# Side-chain edits in a minibinder against UPF0102 protein F2700_09970

A tryptophan in a loop is the landmark of this site on UPF0102 protein F2700_09970, from Actinomycetota. The site also takes in a leucine-bearing helix and a strand near the target's C terminus. The binder has 64 residues and meets this surface with its first helix and first strand. All structures and binding effects described here are computed, not measured.

Target sequence: MGRANQVRGAYGEGLVAEWYEARGYTVLDRNWRHGRMGEIDLVVEREPGWVVFCEVKTRSTAAFGHPWEAIGPDKLLRMRRLALAWMADHGRSRDRVRIDAAAVLGGAIEVLHGI

Starting binder: MSEERRRRLRRAEAFAARAFRWMARMQQRLAEENGEGEPYLGQIIYTDAEGDEYVFQAEIRPLR

Structure prediction before any mutation:
């Protein structure tokens, strides 16, 4: 079997994108950068009127702490600001924002929804 | 309850406690920036590696 999806061999973001798609989400954007403010890893949508922004953390080992613990209040505020910028840039300012955090370890995925 | 299920519940509980502290810190930071506290309503939805979903919810508000 040599036709493996490239996404899992390189980046956890692709695995998370597939995780959302299997649950009925549509991927709207990936790695969207907004100047020096930063980058949004993944933008997805399923329910009308909601846009979901996901930070993806990939670990190579099970060492110490859940990956979302590295997301402090300042990072979360920045993620929210990036999300609002994306919404404005894509004509979606009337819709609601949800922030998710996904942790990837060895192909296993855990997601914290609506942080 | 099987031992496997008990272990998953313990992991979910530990996760919820940590995520709730995150939400509390975030709420506090937003209140400091905006100058007024609002009722705290925290909801944490967690999907574990087995695909099981857990919902934890709490509300903290002034009763005055």
């Amino acid at each position: 079997m040599g036709r493996a999806n490239q996404v899992r061999g390189a980046y956890g973001e692709g695995l998370v994108a597939e995780w959302y798609e299997a649950r009925g989400y549509t991927v709207l954007d990936r790695n969207w950068r907004h100047g020096r403010m930063g980058e949004i890893d993944l933008v997805v949508e399923r329910e009308p009127g909601w846009v979901v922004f996901c930070e993806v953390k990939t670990r190579s080992t099970a060492a110490f702490g859940h990956p979302w613990e590295a997301i402090g209040p300042d990072k979360l505020l920045r993620m929210r600001r990036l999300a609002l910028a994306w919404m404005a840039d894509h004509g979606r300012s009337r819709d609601r924002v949800r922030i998710d955090a996904a942790a990837v370890l060895g192909g296993a995925i855990e997601v914290l929804h609506g942080i | 309850m099987s031992e496997e299920r008990r272990r998953r519940l313990r992991r979910a509980e530990a996760f919820a406690a940590r995520a709730f502290r995150w939400m509390a810190r975030m709420q506090q930071r937003l209140a400091e920036e905006n100058g007024e506290g609002e009722p705290y309503l925290g909801q944490i939805i967690y999907t574990d590696a087995e695909g099981d979903e857990y919902v934890f919810q709490a509300e903290i508000r002034p009763l005055r």

At the start, binder F15 and W22 rest on target W68, while binder F15 and A19 touch target L112. Farther along the helix, binder M26 meets target L76, and binder R18 and R29 form salt bridges with target E69 and D74, respectively. In the binder strand, I45 and T47 make backbone hydrogen bonds with target H113 and V111.

## I45F

The I45F edit, in the binder strand, is predicted to be neutral for binding. Like isoleucine, phenylalanine lies against target H113 and keeps the backbone hydrogen bond to it. The larger ring finds no new partner, and the starting design remains the best design so far.

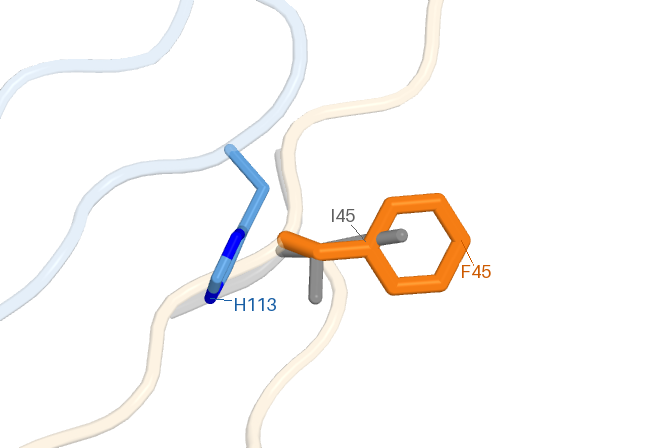
I45F beside target H113, with the old side chain in gray, the new one in orange and the target in blue. In every panel, a dashed line is a polar contact in that particular model; the discussion ignores those that don't recur across predictions.

## R7E

With R7E in the binder helix, computed binding holds steady. Neither arginine nor glutamate has a lasting target contact, which probably explains why the charge reversal is tolerated. Binder W22 loses its packing against target W68 at no evident cost. The edit is not kept.

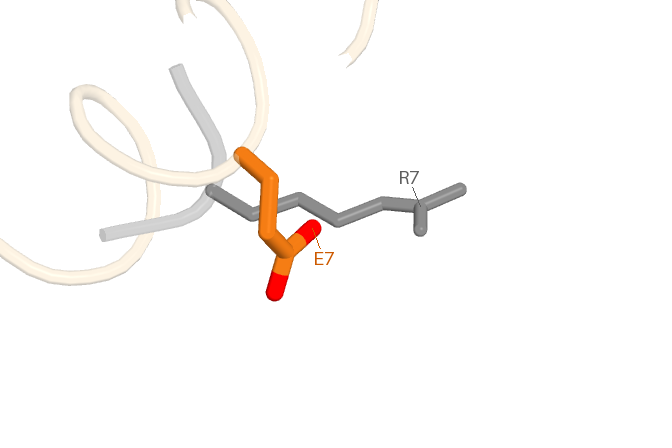
R7E, with no target residue near enough to be drawn.

## R29G

R29G is likely a wash for predicted affinity. The helical arginine pairs with target D74 and leans on L77, whereas glycine only grazes target P73. Binder W22 gains a hydrogen bond to the backbone of target W68, so the salt bridge may be either dispensable or compensated. R29 stays.

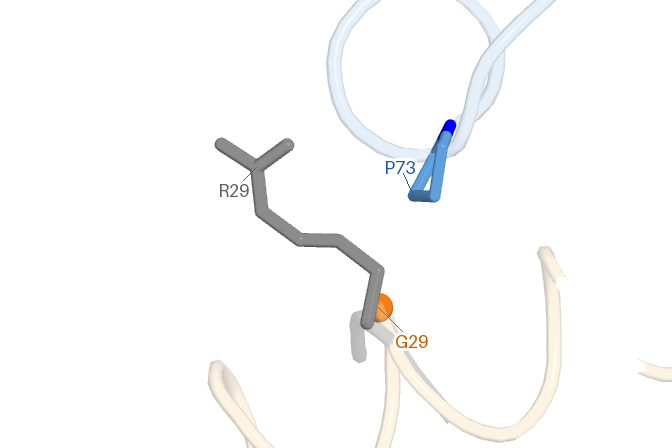
R29G near target P73, with the old binder laid onto the new pose.

## W22F and T47F

Modeling suggests that the binder loses affinity upon W22F and T47F. Beforehand, helical W22 rests on target W68, and strand residue T47 touches target W19 while hydrogen bonding to H113 and the V111 backbone. The mutant cannot be placed reliably on the target. Trading a small hydroxyl-bearing side chain for a ring may disturb the strand pairing, but either edit could be responsible. Both are dropped.

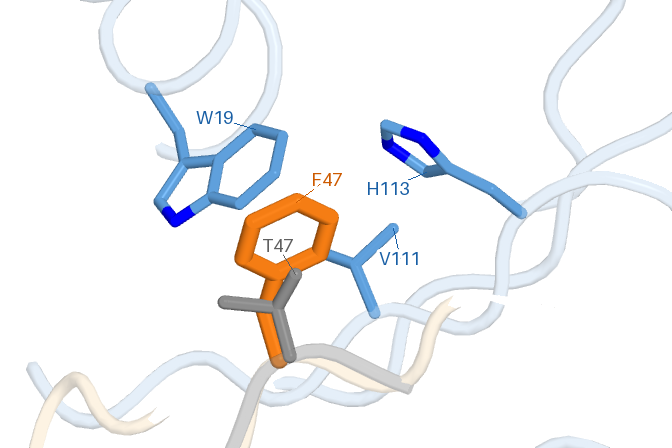
T47F with target W19, V111 and H113.

## I45W

With I45W in place, the binder is predicted to outbind the best design so far. Tryptophan preserves the strand's backbone bond and packing with target H113, and also reaches target R98. An indole offers a broad face to an arginine side chain, and this added reach, which phenylalanine lacks, may explain the gain. I45W is carried forward.

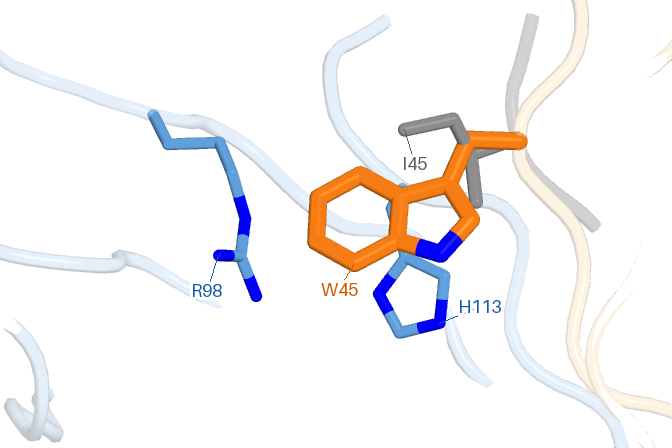
I45W with target R98 and H113.

## R29A

The R29A mutant is computed to be neutral for binding. In the W45 background, binder R29 lies against target P73 and forms no salt bridge, and alanine maintains that contact. As with glycine, the long charged side chain seems unnecessary here. The edit is not adopted.

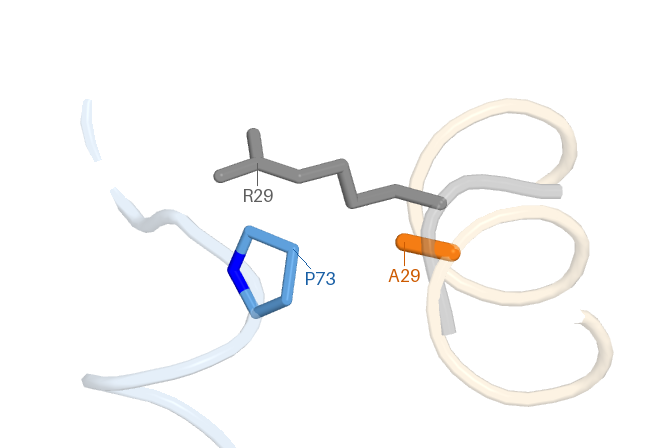
R29A beside target P73.

## M26D

With M26D in the binder helix, predicted binding worsens greatly. Methionine lies against target G72, P73 and L76, where a loop runs into a helix, and the aspartate mutant has no dependable bound arrangement. A short carboxylate would probably pay to shed water on this largely nonpolar patch without replacing the lost packing. M26 is retained.

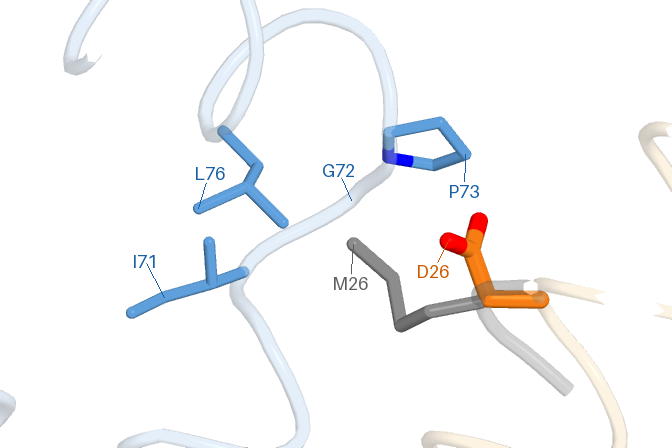
M26D with target I71, G72, P73 and L76, the mutant laid onto the earlier design's pose.

## Y46L

Y46L is expected to make little difference to binding. In this background, the strand tyrosine only brushes target V111 and H113, while leucine settles against target L112. Elsewhere, binder R18 and I44 gain packing with target W68 and I115, and binder R25 bonds to the target I71 backbone, but binder F15 leaves target H66. These changes bring no net advantage, and Y46 stays.

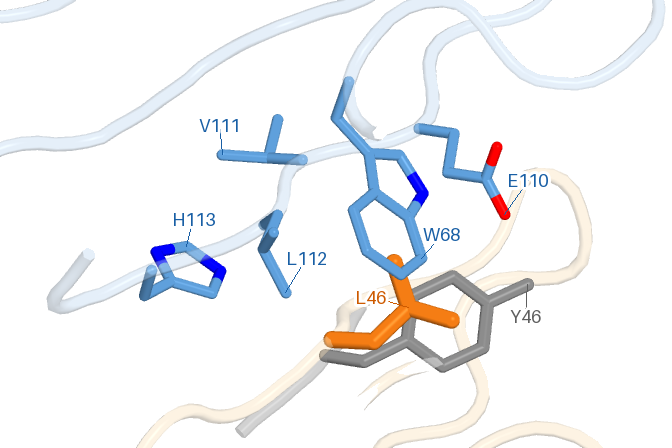
Y46L with target W68, E110, V111, L112 and H113.

## A19V and Q57E

Upon A19V and Q57E, the modeled binder loses affinity. Neither A19, in the helix, nor Q57, in the second strand, holds a steady target contact in the best design so far, and the mutant's placement is uncertain. The contacts therefore do not explain the loss. Valine's low helix propensity and the added negative charge are both candidates. Neither edit is kept.

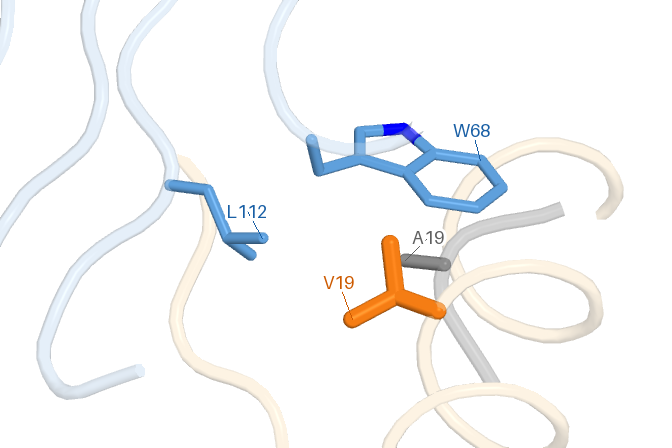
A19V with target W68 and L112.

## A49F

Carrying A49F, the binder appears to match the best design so far in predicted affinity. The alanine, in a binder loop, skims target A108, I109 and E110. Phenylalanine packs against these and target L105, yet the extra nonpolar contact brings no clear benefit. The edit is set aside.

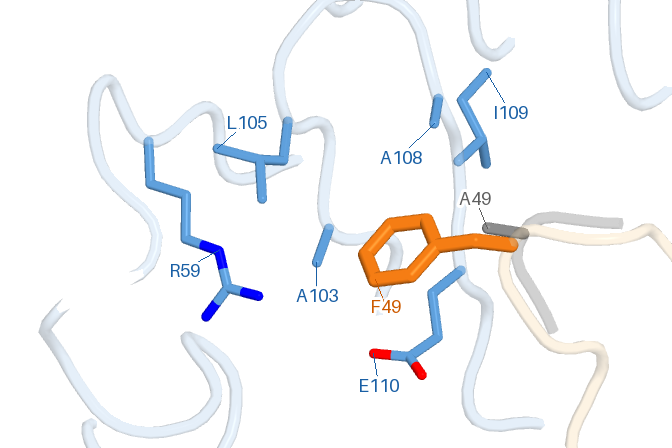
A49F with target R59, A103, L105, A108, I109 and E110.

## L30I

The L30I edit is predicted to destabilize binding. Binder L30 meets target L77 in a nonpolar contact between helices, and the mutant yields no trustworthy pose. Isoleucine is the same size but branches closer to the backbone, which may suit both the binder helix and this contact less well. L30 remains.

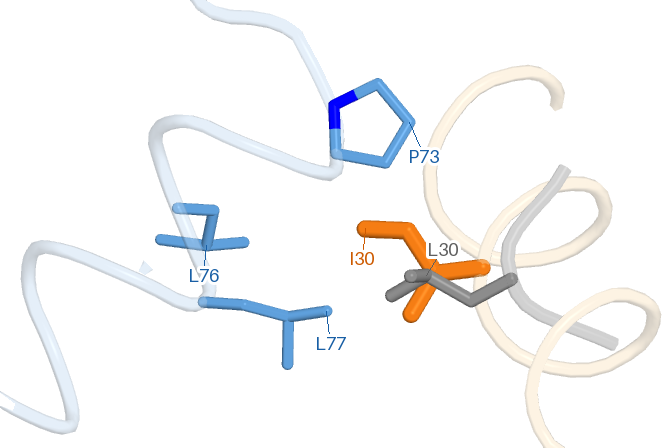
L30I with target P73, L76 and L77, the mutant laid onto the earlier design's pose.

## F15L and W45I

With F15L and W45I in the binder, computed binding improves greatly. Helical F15 touches target H66, W68 and L112, and leucine keeps H66 and W68. Restoring I45 gives up target R98 but preserves the H113 contacts. Binder R11 gains a salt bridge to target E110, and binder M23 and R25 gain packing on target I115 and P73. Binder R18 and W22 release target E69, and binder M26 leaves target G72.

This mutant differs from the start only by F15L, which points to leucine as the source of the gain. A smaller side chain beside target W68 may let the helix seat more favorably. The mutant becomes the best design so far.

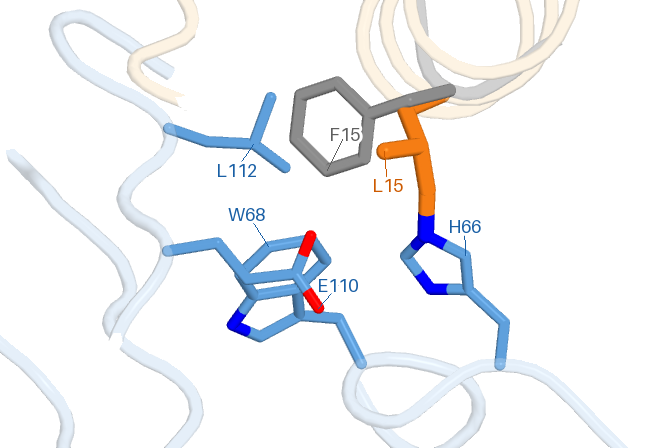
F15L with target H66, W68, E110 and L112, the old binder laid onto the new pose.

## R29Y and Y46M

Together, R29Y and Y46M are a large predicted setback. In the L15 background, binder R29 pairs with target D74, while binder Y46 hydrogen bonds to target E110 and packs against E110 and L112. No reliable pose emerges for the mutant, whose new side chains lack the original charge and hydroxyl, respectively. Both positions tolerate other edits in earlier backgrounds, so the cost may depend on these particular residues or on the new setting. Both edits are discarded.

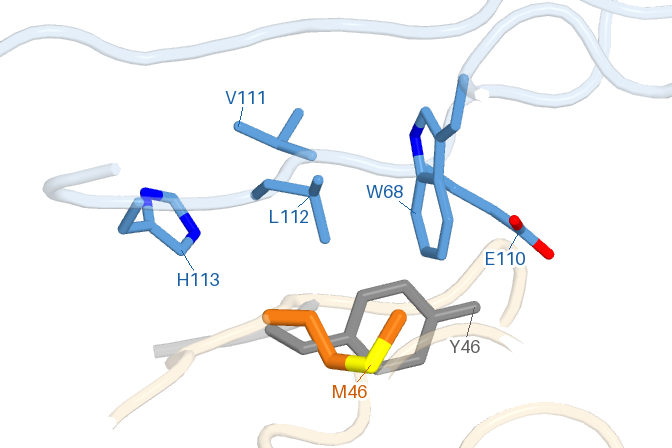
Y46M with target W68, E110, V111, L112 and H113.

## M26W

Modeling indicates a large loss of affinity upon M26W. Binder M26 now nestles among P73, L76, L77 and R80 of the target helix, whereas tryptophan touches only L77. Binder R18 gains packing on target E69, which does not make up the difference. The rigid indole probably cannot fit where flexible methionine does, so hydrophobicity alone seems insufficient. M26 stays.

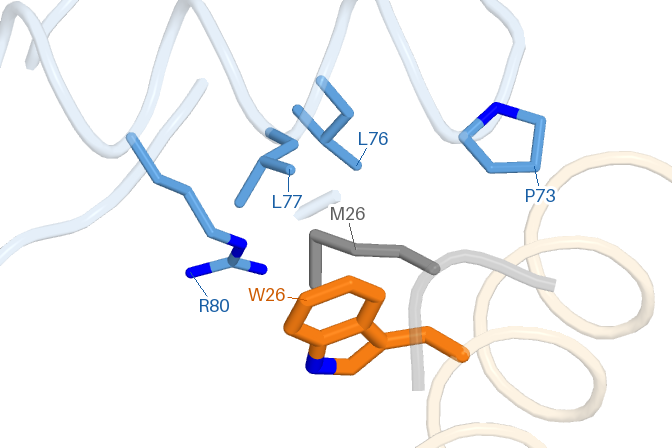
M26W with target P73, L76, L77 and R80.

## R11Y and Y46A

With R11Y and Y46A in place, the binder is predicted to fall far short of the best design so far. Target E110 loses its salt bridge from binder R11 and its hydrogen bond from binder Y46. The new Y11 only grazes target L105, and A46 touches E110 but not L112.

The binder shifts, with its Q43 bonding to target H113 and its I44 meeting target L112, while its L15, R25 and M26 lose target W68, P73 and L77, respectively. Lost polar bonds and lost ring packing may both contribute. Neither edit is kept.

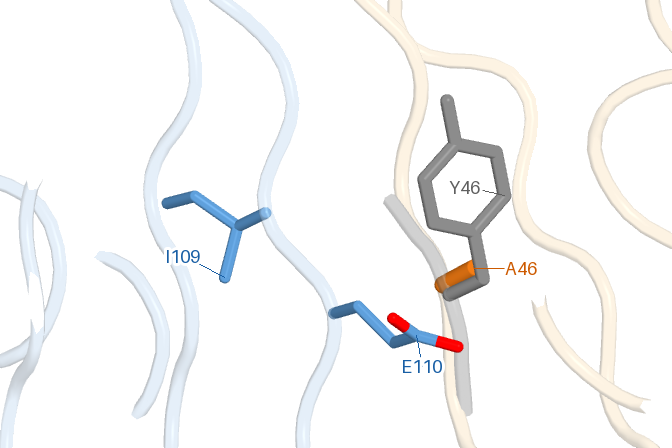
Y46A with target I109 and E110, the old binder laid onto the new pose.

## I44T and T47I

The strand edits I44T and T47I are computed to be strongly destabilizing for binding. Binder position 44 moves from target I115 to L112. Position 47 still touches target W19, but loses its hydrogen bond to H113 and pairs with the backbone of I109 instead of V111, suggesting that the strand slips out of register.

In the shifted pose, binder R11 and L15 lose target E110 and W68, and binder W22 bonds to the backbone of target W68 instead of I71. New packing of binder A19 and M26 on target L112 and G72 does not compensate. The two edits cannot be judged separately, and both are dropped.

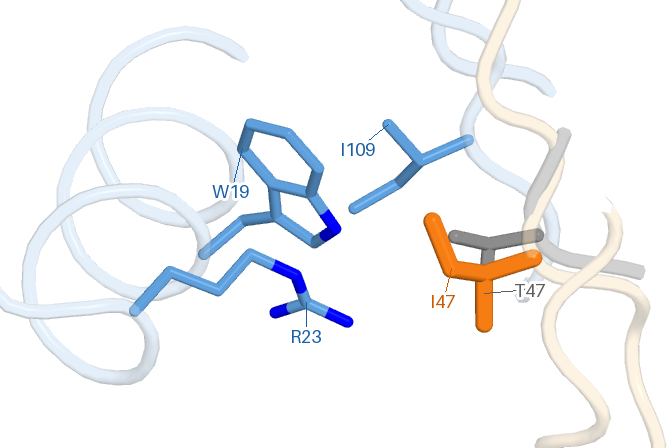
T47I with target W19, R23 and I109, the old binder laid onto the new pose.

## R11E and R25A

With R11E and R25A in the binder helix, predicted binding is steady. The R11 salt bridge to target E110 and the R25 packing on target P73 disappear, and neither replacement finds a lasting partner. As the pose shifts, binder L15, M26 and R29 lose target W68, L77 and D74, while binder R18 meets target G65 and forms a salt bridge with E69. That alternative pairing may offset the losses. The edits are not adopted.

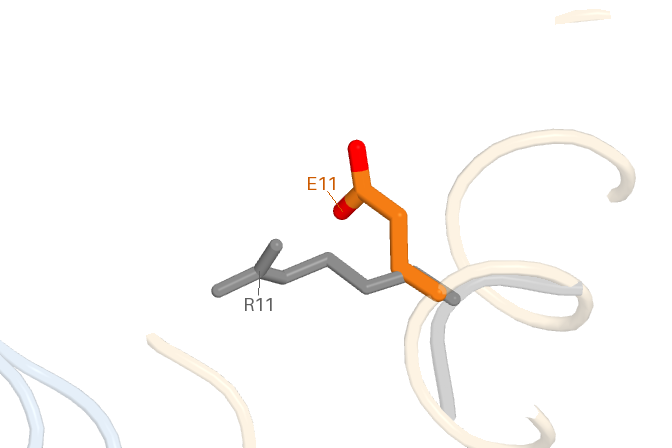
R11E, with the old binder laid onto the new pose and no target residue near enough to be drawn.

## M23F

M23F is expected to be a major setback for binding. Both side chains reach from the binder helix to target I115, but binder M26 loses target P73 in the mutant. The stiffer ring may nudge the helix away, although so modest a change in contacts does not explain the size of the loss. M23 is retained.

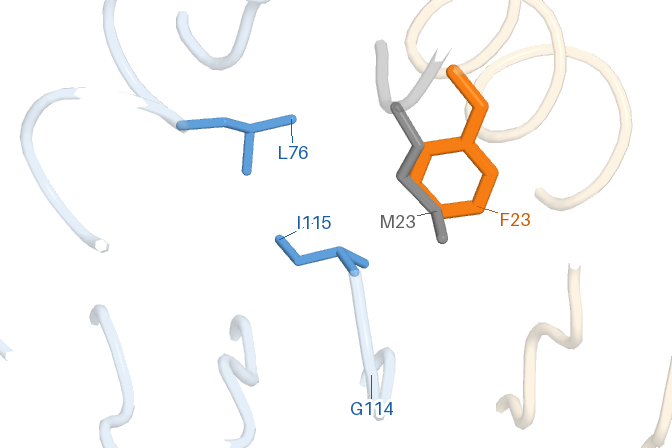
M23F with target L76, G114 and I115.

## L15F and M26E

Upon L15F and M26E, modeled affinity drops sharply. Beforehand, binder L15 rests on target H66 and W68, and binder M26 on target P73, L76, L77 and R80. The mutant cannot be positioned with confidence. It undoes the favorable leucine and introduces an acid where aspartate also fares poorly, so both edits plausibly contribute. Neither is kept.

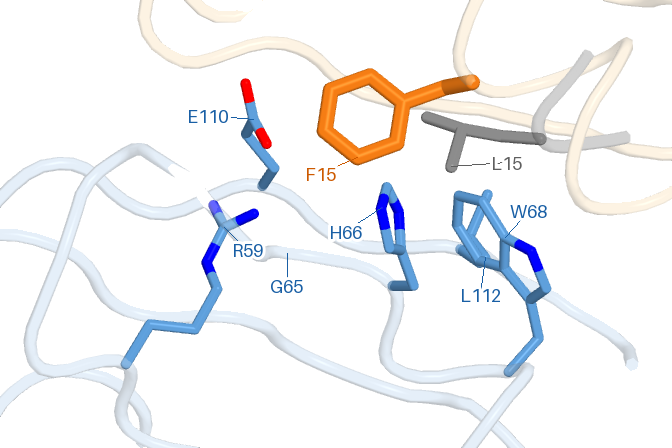
L15F with target R59, G65, H66, W68, E110 and L112.

## The final design

The best design overall is the mutant made by F15L and W45I, whose only net change from the start is F15L. It is predicted to bind far better than the starting binder, with moderate confidence in the modeled interface.

Final binder: MSEERRRRLRRAEALAARAFRWMARMQQRLAEENGEGEPYLGQIIYTDAEGDEYVFQAEIRPLR

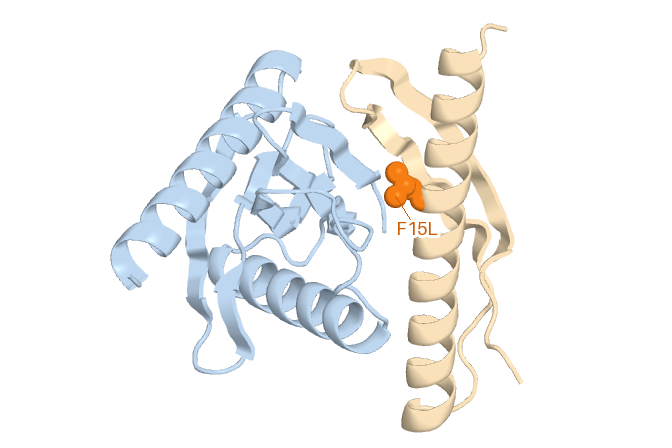
The whole final complex, with the target in pale blue, the binder in pale orange and the side chain changed by F15L as orange spheres.

## What this target wants from a binder

The predictions favor a helix with closely fitted nonpolar side chains. At binder position 15, leucine is preferred over phenylalanine beside target H66 and W68. Binder W22 spans target W68, I71, G72, L112 and I115 and hydrogen bonds to the I71 backbone. Flexible methionines suit binder position 23, against target I115, and position 26, among target P73, L76, L77 and R80. Leucine suits binder position 30, against target L77.

They also favor a strand held in register with target V111 and H113. Binder T47 supplies a small hydrogen-bonding side chain, I44 covers target I115, and Y46 engages target E110 and L112, although the evidence for needing these residues comes from paired edits. Binder position 45 accepts isoleucine or an aromatic ring, with tryptophan helpful alongside F15 and untested alongside L15.

Salt bridges from binder R11, R29 and E33 to target E110, D74 and R81 border this core. Those from R11 and R29 appear replaceable in some settings, and E33 is untested. The predictions argue against an acid or tryptophan at binder position 26, phenylalanine at 23, isoleucine at 30, and edits that displace the strand pairing.